Tuning a minibinder against a UPF0311 protein

An exposed β-strand poses a double chemical problem: its backbone needs hydrogen-bond partners, while its side chains, some greasy and some charged, each need a suitable neighbour. This site, on the alphaproteobacterial UPF0311 protein CM15mP115_23850, is made largely of such strands and nearby loops.

Target: MLPKPTLRHVADFDIDLDPISEMGDGRAGKRRIIPIMGGRITGPEFTGEILNVGADWQTIFSSGVAELDTRYAFRTDDGAVIEIINFGYRHGPEDVMRRVAAGEDVDPSNYYMRTHARLETGHPKYEWVNRTLSRGRWKA

Starting binder: DDFDRRASIREAAHLLEIIAEADDDEVVVVMVPRRNDDDDGGVSVSMYVLTVPPPENWNEIVEVVAQALEIIDELS

Predicted starting complex, target first:
Amino acid sequence: MLPKPTLRHVADFDIDLDPISEMGDGRAGKRRIIPIMGGRITGPEFTGEILNVGADWQTIFSSGVAELDTRYAFRTDDGAVIEIINFGYRHGPEDVMRRVAAGEDVDPSNYYMRTHARLETGHPKYEWVNRTLSRGRWKA
Amino acid sequence: DDFDRRASIREAAHLLEIIAEADDDEVVVVMVPRRNDDDDGGVSVSMYVLTVPPPENWNEIVEVVAQALEIIDELS
């Protein structure tokens, strides 16, 4: 009998954003950048601050699907710096997606958003994140 | 829901790629948006870790991916 997958909650992120920088039409769709200003991370496994580096690089396809490609980092209270690369897709009814894109606080149950993150660090306490992550990518 | 079918197929393909690349238990990091109750202009996200035991044959691969998708789907 195969052991079941197990899930655990490891942290909550409160991310501060700058206004969207619009890039206009690119090769695959509308492009935009949402800069990450900072923020806070609270446990149970990671506690610390989000660094004032990074952004969410988005492509909005003509279908209305948003491809989300986010790179940023955080510093734990005990001194580790951990990079996050988060990739995924957001989609839903047109009016819901317009409100989300405008920065409105929309209930996540009203749209699809699935992302997967890869973490990286050289800090010994948290280096397990390097060995257990793998890669993947969706295309619209 | 036809949109959800396409998204589910893409998500399953991603998990298969992750599982195919690993020799040990896979750790999949999932970021789930949450409602902000007191933070204007920001985003609140919860981070979860899903540990996926390595399947040994095709039937186990199918079962593990289905279970993983069900768990991730229940987060939203």

The binder's first strand pairs with the target around A117, and its second runs along target T6 to I15, with two helices adding side-chain contacts. Every structure and effect on binding here is computed by a model, and none is measured.

The first design is V27→N/S44→Y/I72→L. V27 rests on target T132, S44 hydrogen-bonds to target D14, and I72 grazes target R114 and H116. The mutations make predicted binding stronger, and this becomes the running best. Y44 keeps the hydrogen bond and adds packing on D14, L72's backbone bonds to R114, and N27 only brushes the target. Either gain might be responsible.

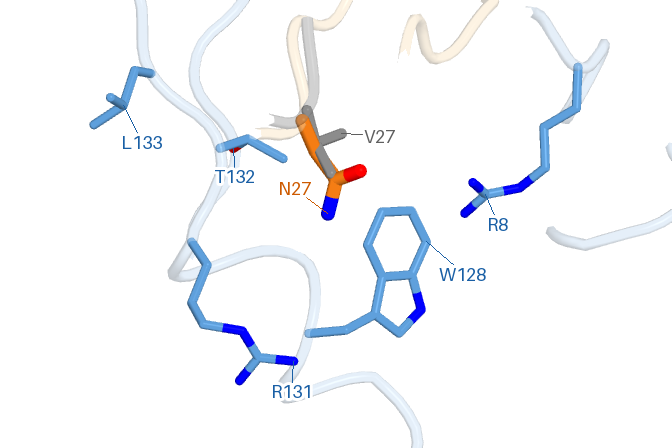
V27→N near target W128, T132 and L133, with the old side chain gray, the new one orange and the target's residues blue. These views use one predicted model apiece and draw its polar contacts as dashes; the text counts only contacts that most of the models share.

In P33→Y/E60→D, the proline ending the first strand sits on target P108 and M113, and E60, in the second helix, on target L2. The pair is probably looser than the running best, by prediction. D60 still touches L2, but the pose shifts and Y33 lies against target G136 and W138. The ring may be too large for the proline's niche.

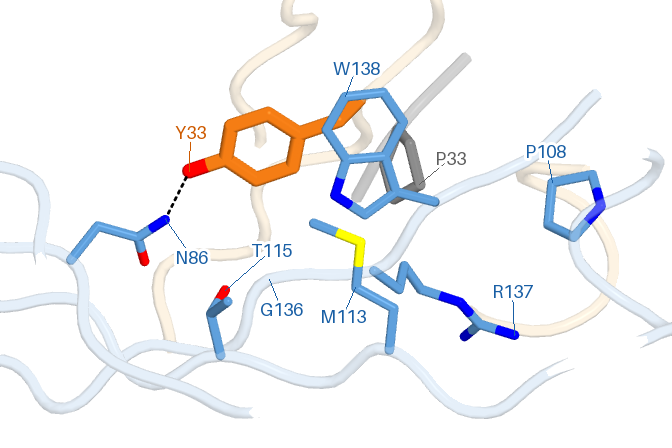
P33→Y with target N86, P108, M113 and W138.

E60→M/L72→D alters that same L2 contact and the leucine whose backbone bonds to target R114. Should it be adopted, the target is expected to be held far more weakly. M60 keeps L2, while D72 loses the bond. A charge replacing a helical leucine may disturb the binder's own packing.

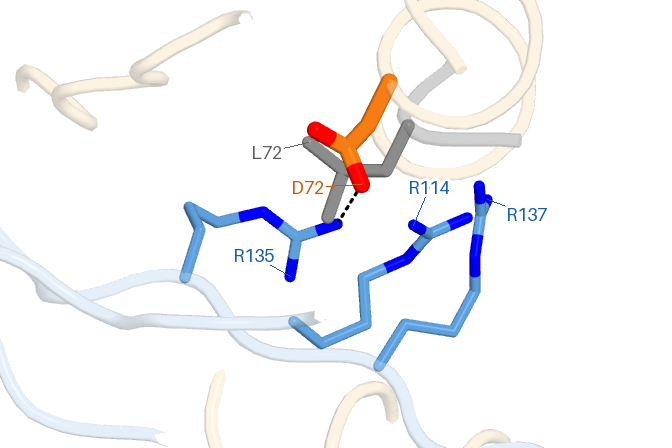
L72→D with target R114, R135 and R137.

Next is V29→T/D40→E. V29 pairs with target A117 and packs on A117, L119 and T132; loop residue D40 lies near the like-charged target D105. Modelled binding is weaker. E40 makes no steady contact, and T29 keeps only A117, suggesting that a hydroxyl suits this greasy spot poorly.

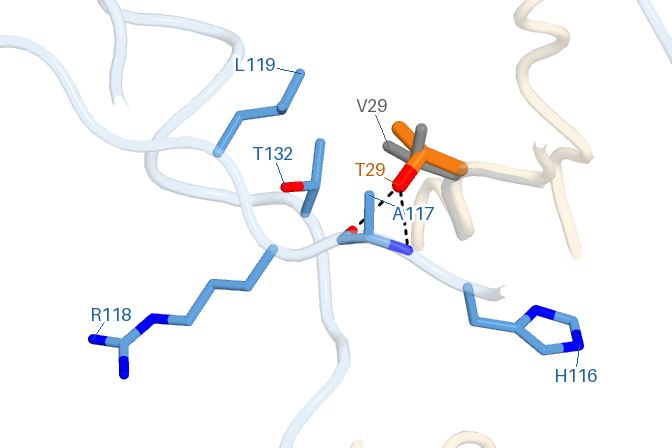
V29→T with target A117, L119 and T132.

H14→N/V29→Y changes that valine together with a first-helix histidine lying on target H116 and R135. The model flags it as probably looser than the running best. N14 loses H116, and Y29 abandons A117 and L119, pairing with target L133 instead. Tyrosine seems too bulky for the valine's place.

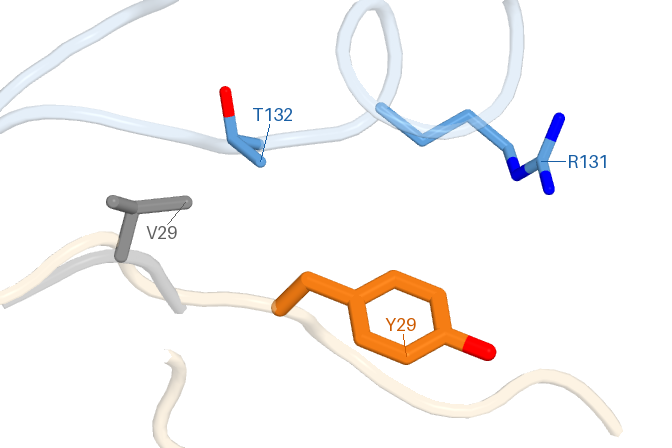
V29→Y near target R131 and T132, with the old binder laid onto the new pose.

In E26→F/V45→L, E26 skims target R131 and L133, and V45 pairs with the backbone of target F13. With these mutations the target should be held more tightly in the model, and both are carried forward. F26 has no steady contact and L45 keeps the same pairing, so local contacts do not explain the gain. Elsewhere, binder F3 picks up target W138, and binder E11 reaches target Y112 and R135.

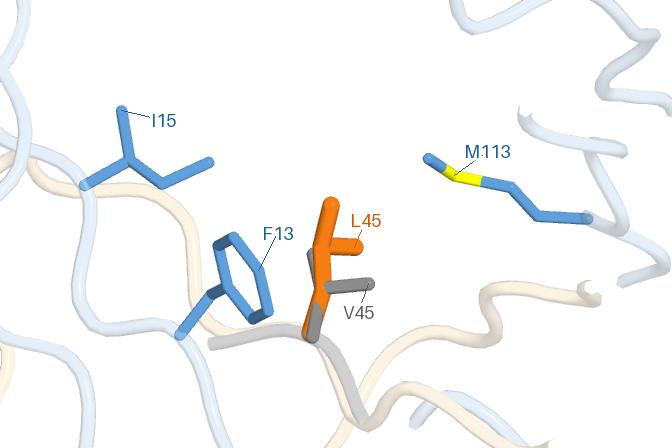
V45→L with target F13, I15 and M113.

V43→G/Y44→E changes second-strand neighbours: V43 packs on target I15 and L17, and Y44 on target D14. It makes predicted binding much weaker. The pose shifts, G43 keeps only its backbone pairing, and E44 puts one carboxylate beside another, a likely source of repulsion.

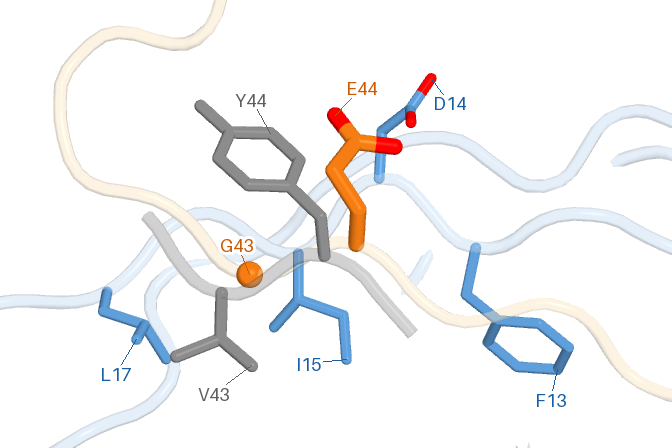
V43→G/Y44→E with target D14, I15 and L17.

H14→R/D38→K/V43→G takes away the same valine, the histidine bonded to target H116, and a loop aspartate with no steady partner. The prediction is probably indistinguishable from the running best, which stays. R14 keeps only target R135, K38 touches nothing steadily, and G43 still pairs with target I15. Since glycine is tolerated here, Y44→E looks the likelier cause of the previous loss.

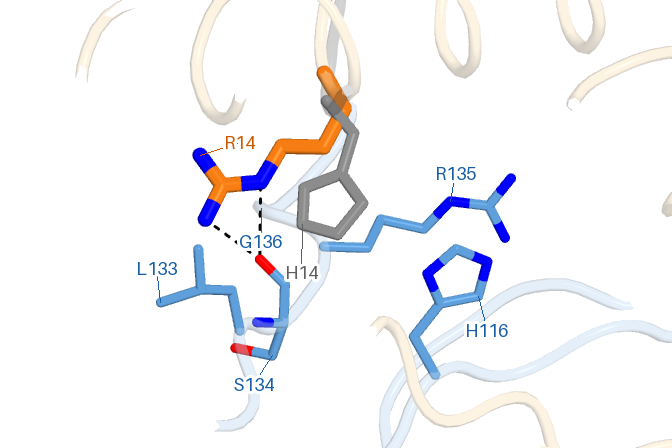
H14→R with target H116 and R135.

In G42→L/L45→M/Q67→Y, G42 grazes target I15, L45 pairs with target F13, and Q67 rests on target P5. Adopting it would loosen the predicted hold. Yet all three add packing: L42 on target I15 and D16, M45 on I15 and M113, Y67 on K4. Binder F3 loses target W138 and binder E11 its bridge to target R135, which may outweigh those additions.

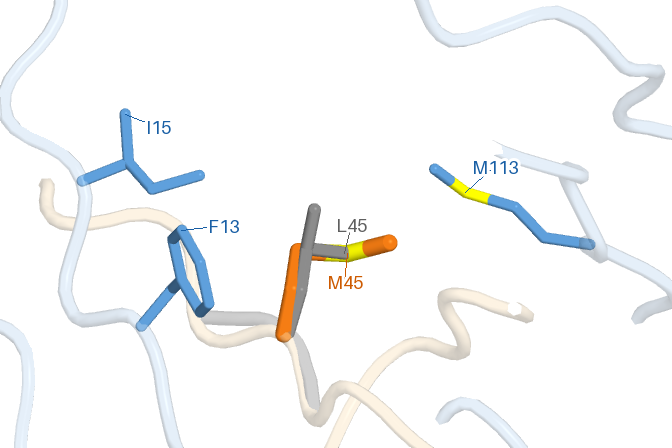
L45→M with target F13, I15 and M113.

P33→K/R34→A/Y48→A replaces the proline on target P108 and M113, an arginine bridging target D12 and D14, and a tyrosine covering target L7, R8 and H9. Computed binding is far weaker. K33 moves to target W138, A34 loses its partners, and A48 retains only L7. Any of these losses could matter.

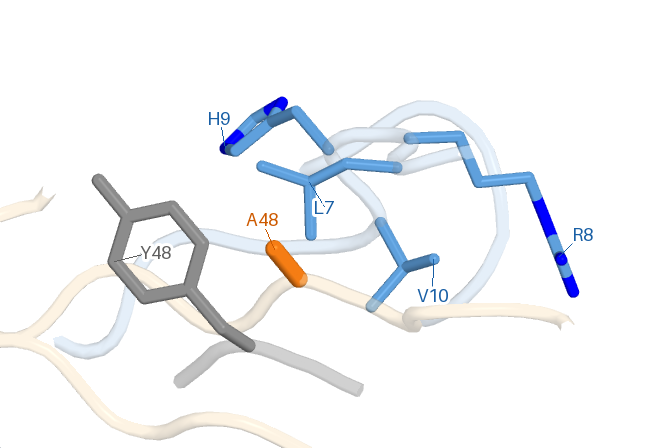
Y48→A with target L7, R8, H9 and V10.

H14→F/V43→G/V49→L revisits the histidine on target H116 and the valine on target I15, along with V49, which packs on target R8, V10 and W128. The model rates it probably no different from the running best, and it is not kept. F14 spreads over target H116, L133, S134 and R135, G43 loses its pairing, and L49 loses V10. Gains and losses may cancel.

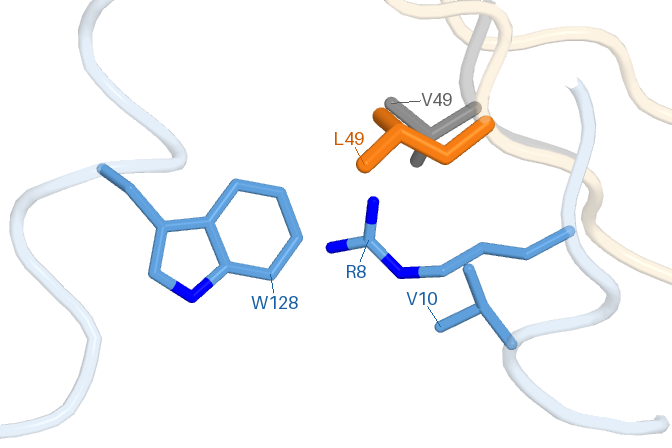
V49→L with target R8, V10 and W128.

In D39→N/M47→W/Y48→L, D39 lies against target D105, M47 fits among target V10, F13, F46 and L119, and Y48 covers target L7 to H9. Should it be adopted, the predicted hold will be much weaker. N39 lets go, but W47 adds target A11 and F74, and L48 keeps the tyrosine's partners. Tryptophan may crowd the pocket, or leucine may be a poor substitute for the flat ring.

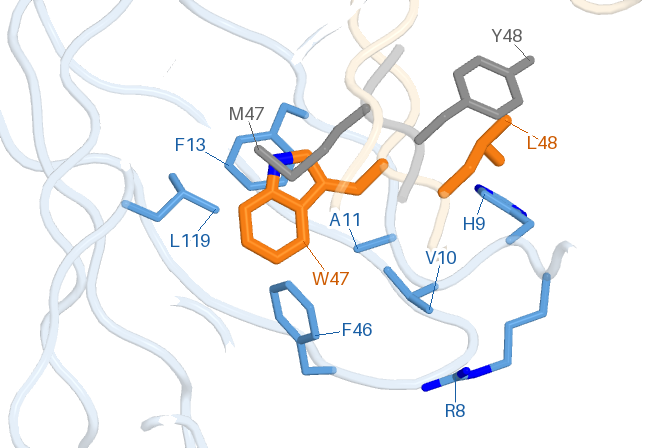
M47→W/Y48→L with target L7's neighbours R8 and H9, and with V10, F13, F46 and L119.

R10→K/V29→K/N36→E changes a first-helix arginine holding target W138 and K139, the valine on target A117 and L119, and a loop residue skimming target D105. It makes modelled binding far weaker. K10 loses both partners, E36 stays marginal, and K29 reaches the backbone of target V129. Placing a charge among nonpolar side chains is plausibly costly, as is releasing W138.

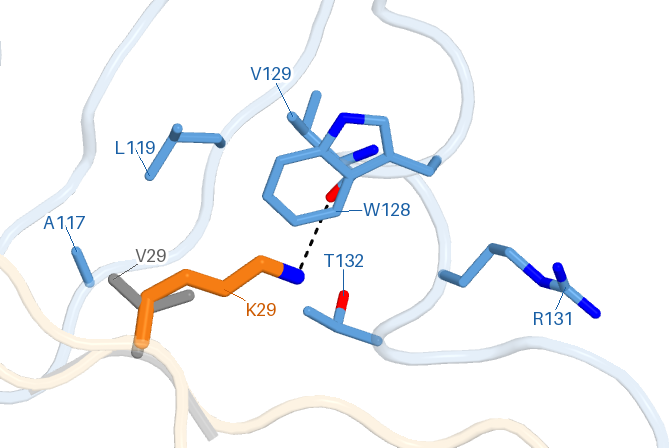
V29→K with target A117, L119 and V129.

In R34→Y/L45→A/P53→D, R34 bridges target D12 and D14, L45 pairs with target F13, and P53 rests on target P3 and K4. This one is flagged as probably looser than the running best in the model. Y34 has no steady contact, A45 keeps its pairing, and D53 slides to target L2 and P3. Binder F3 and R10 both lose target W138, which may contribute.

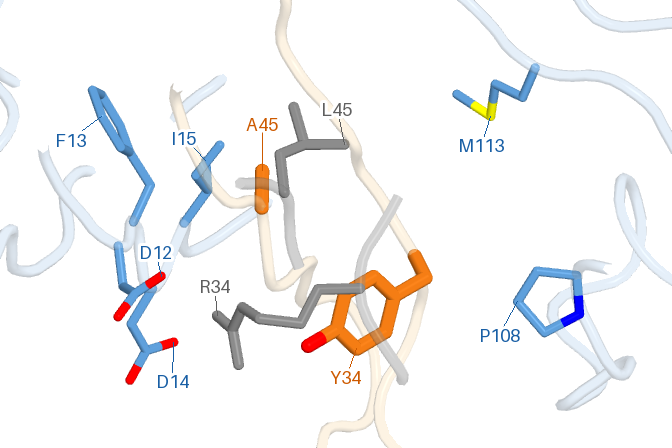
L45→A/R34→Y with target D12, F13 and D14.

R34→A/E63→K removes the same bridging arginine and a second-helix glutamate touching target L2. With it, the target is predicted to be held about equally tightly, so the running best stands. A34 merely brushes target P108, and K63 has no steady partner. The arginine's salt bridges appear dispensable, perhaps because water competes for them, so the earlier large loss with R34→A more likely came from P33→K or Y48→A.

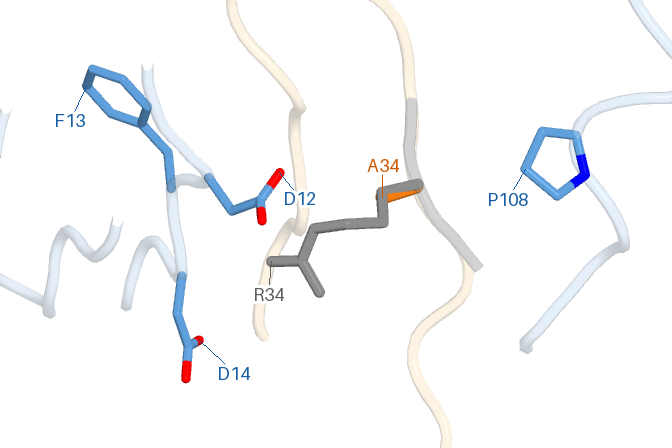
R34→A with target D12, D14 and P108.

In F3→M/N27→Y/P33→S, the first helix's F3 nestles among target V65, H91, Y112 and W138, N27 lightly touches target T132 and its neighbours, and P33 sits on target P108 and M113. Predicted binding is far weaker. The model cannot place this binder reliably, so there are no new contacts to interpret, though losing both the aromatic ring and the proline is a plausible cause.

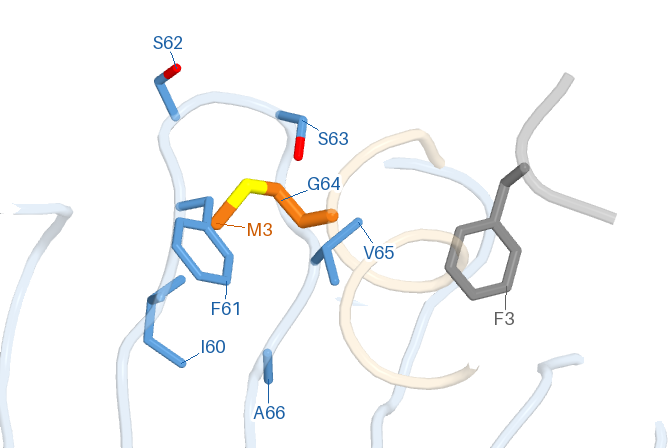
F3→M near target G64, V65 and A66, with the variant laid onto the earlier design's pose.

The best design overall carries E26→F/V27→N/S44→Y/V45→L/I72→L. It is predicted to bind far better than the start, with a confidently modelled interface.

Final binder: DDFDRRASIREAAHLLEIIAEADDDFNVVVMVPRRNDDDDGGVYLSMYVLTVPPPENWNEIVEVVAQALEILDELS

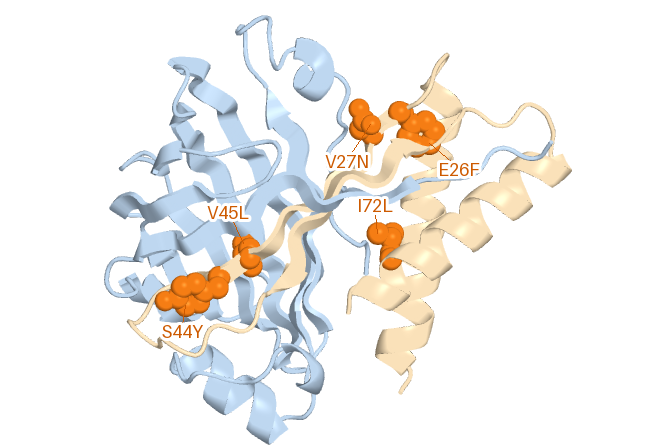
The whole final complex, with the target pale blue, the binder pale orange and side chains that differ from the start as orange spheres.

The predictions favor a binder that pairs its strands with target T6 to I15 and T115 to A117, then fills the neighbouring nonpolar patches with well-sized side chains. On the binder, that means valine at 29 against target A117 and L119, proline at 33 against target P108 and M113, methionine at 47 by target F13 and F46, and tyrosine at 48 over target L7 to H9. The first helix contributes an aromatic F3 and R10 on target W138, and an acidic E11 bridging target R114 and R135. Leucines at binder 45 and 72 belong to the favored set, while 14, 34 and 43 look more forgiving.

The predictions argue against an acid at binder 44 beside target D14, aspartate at 72, polar or bulky replacements at 29, and giving up P33 or Y48. Because the mutations always came in groups, these assignments remain inferences, and added contacts alone are no promise of tighter predicted binding.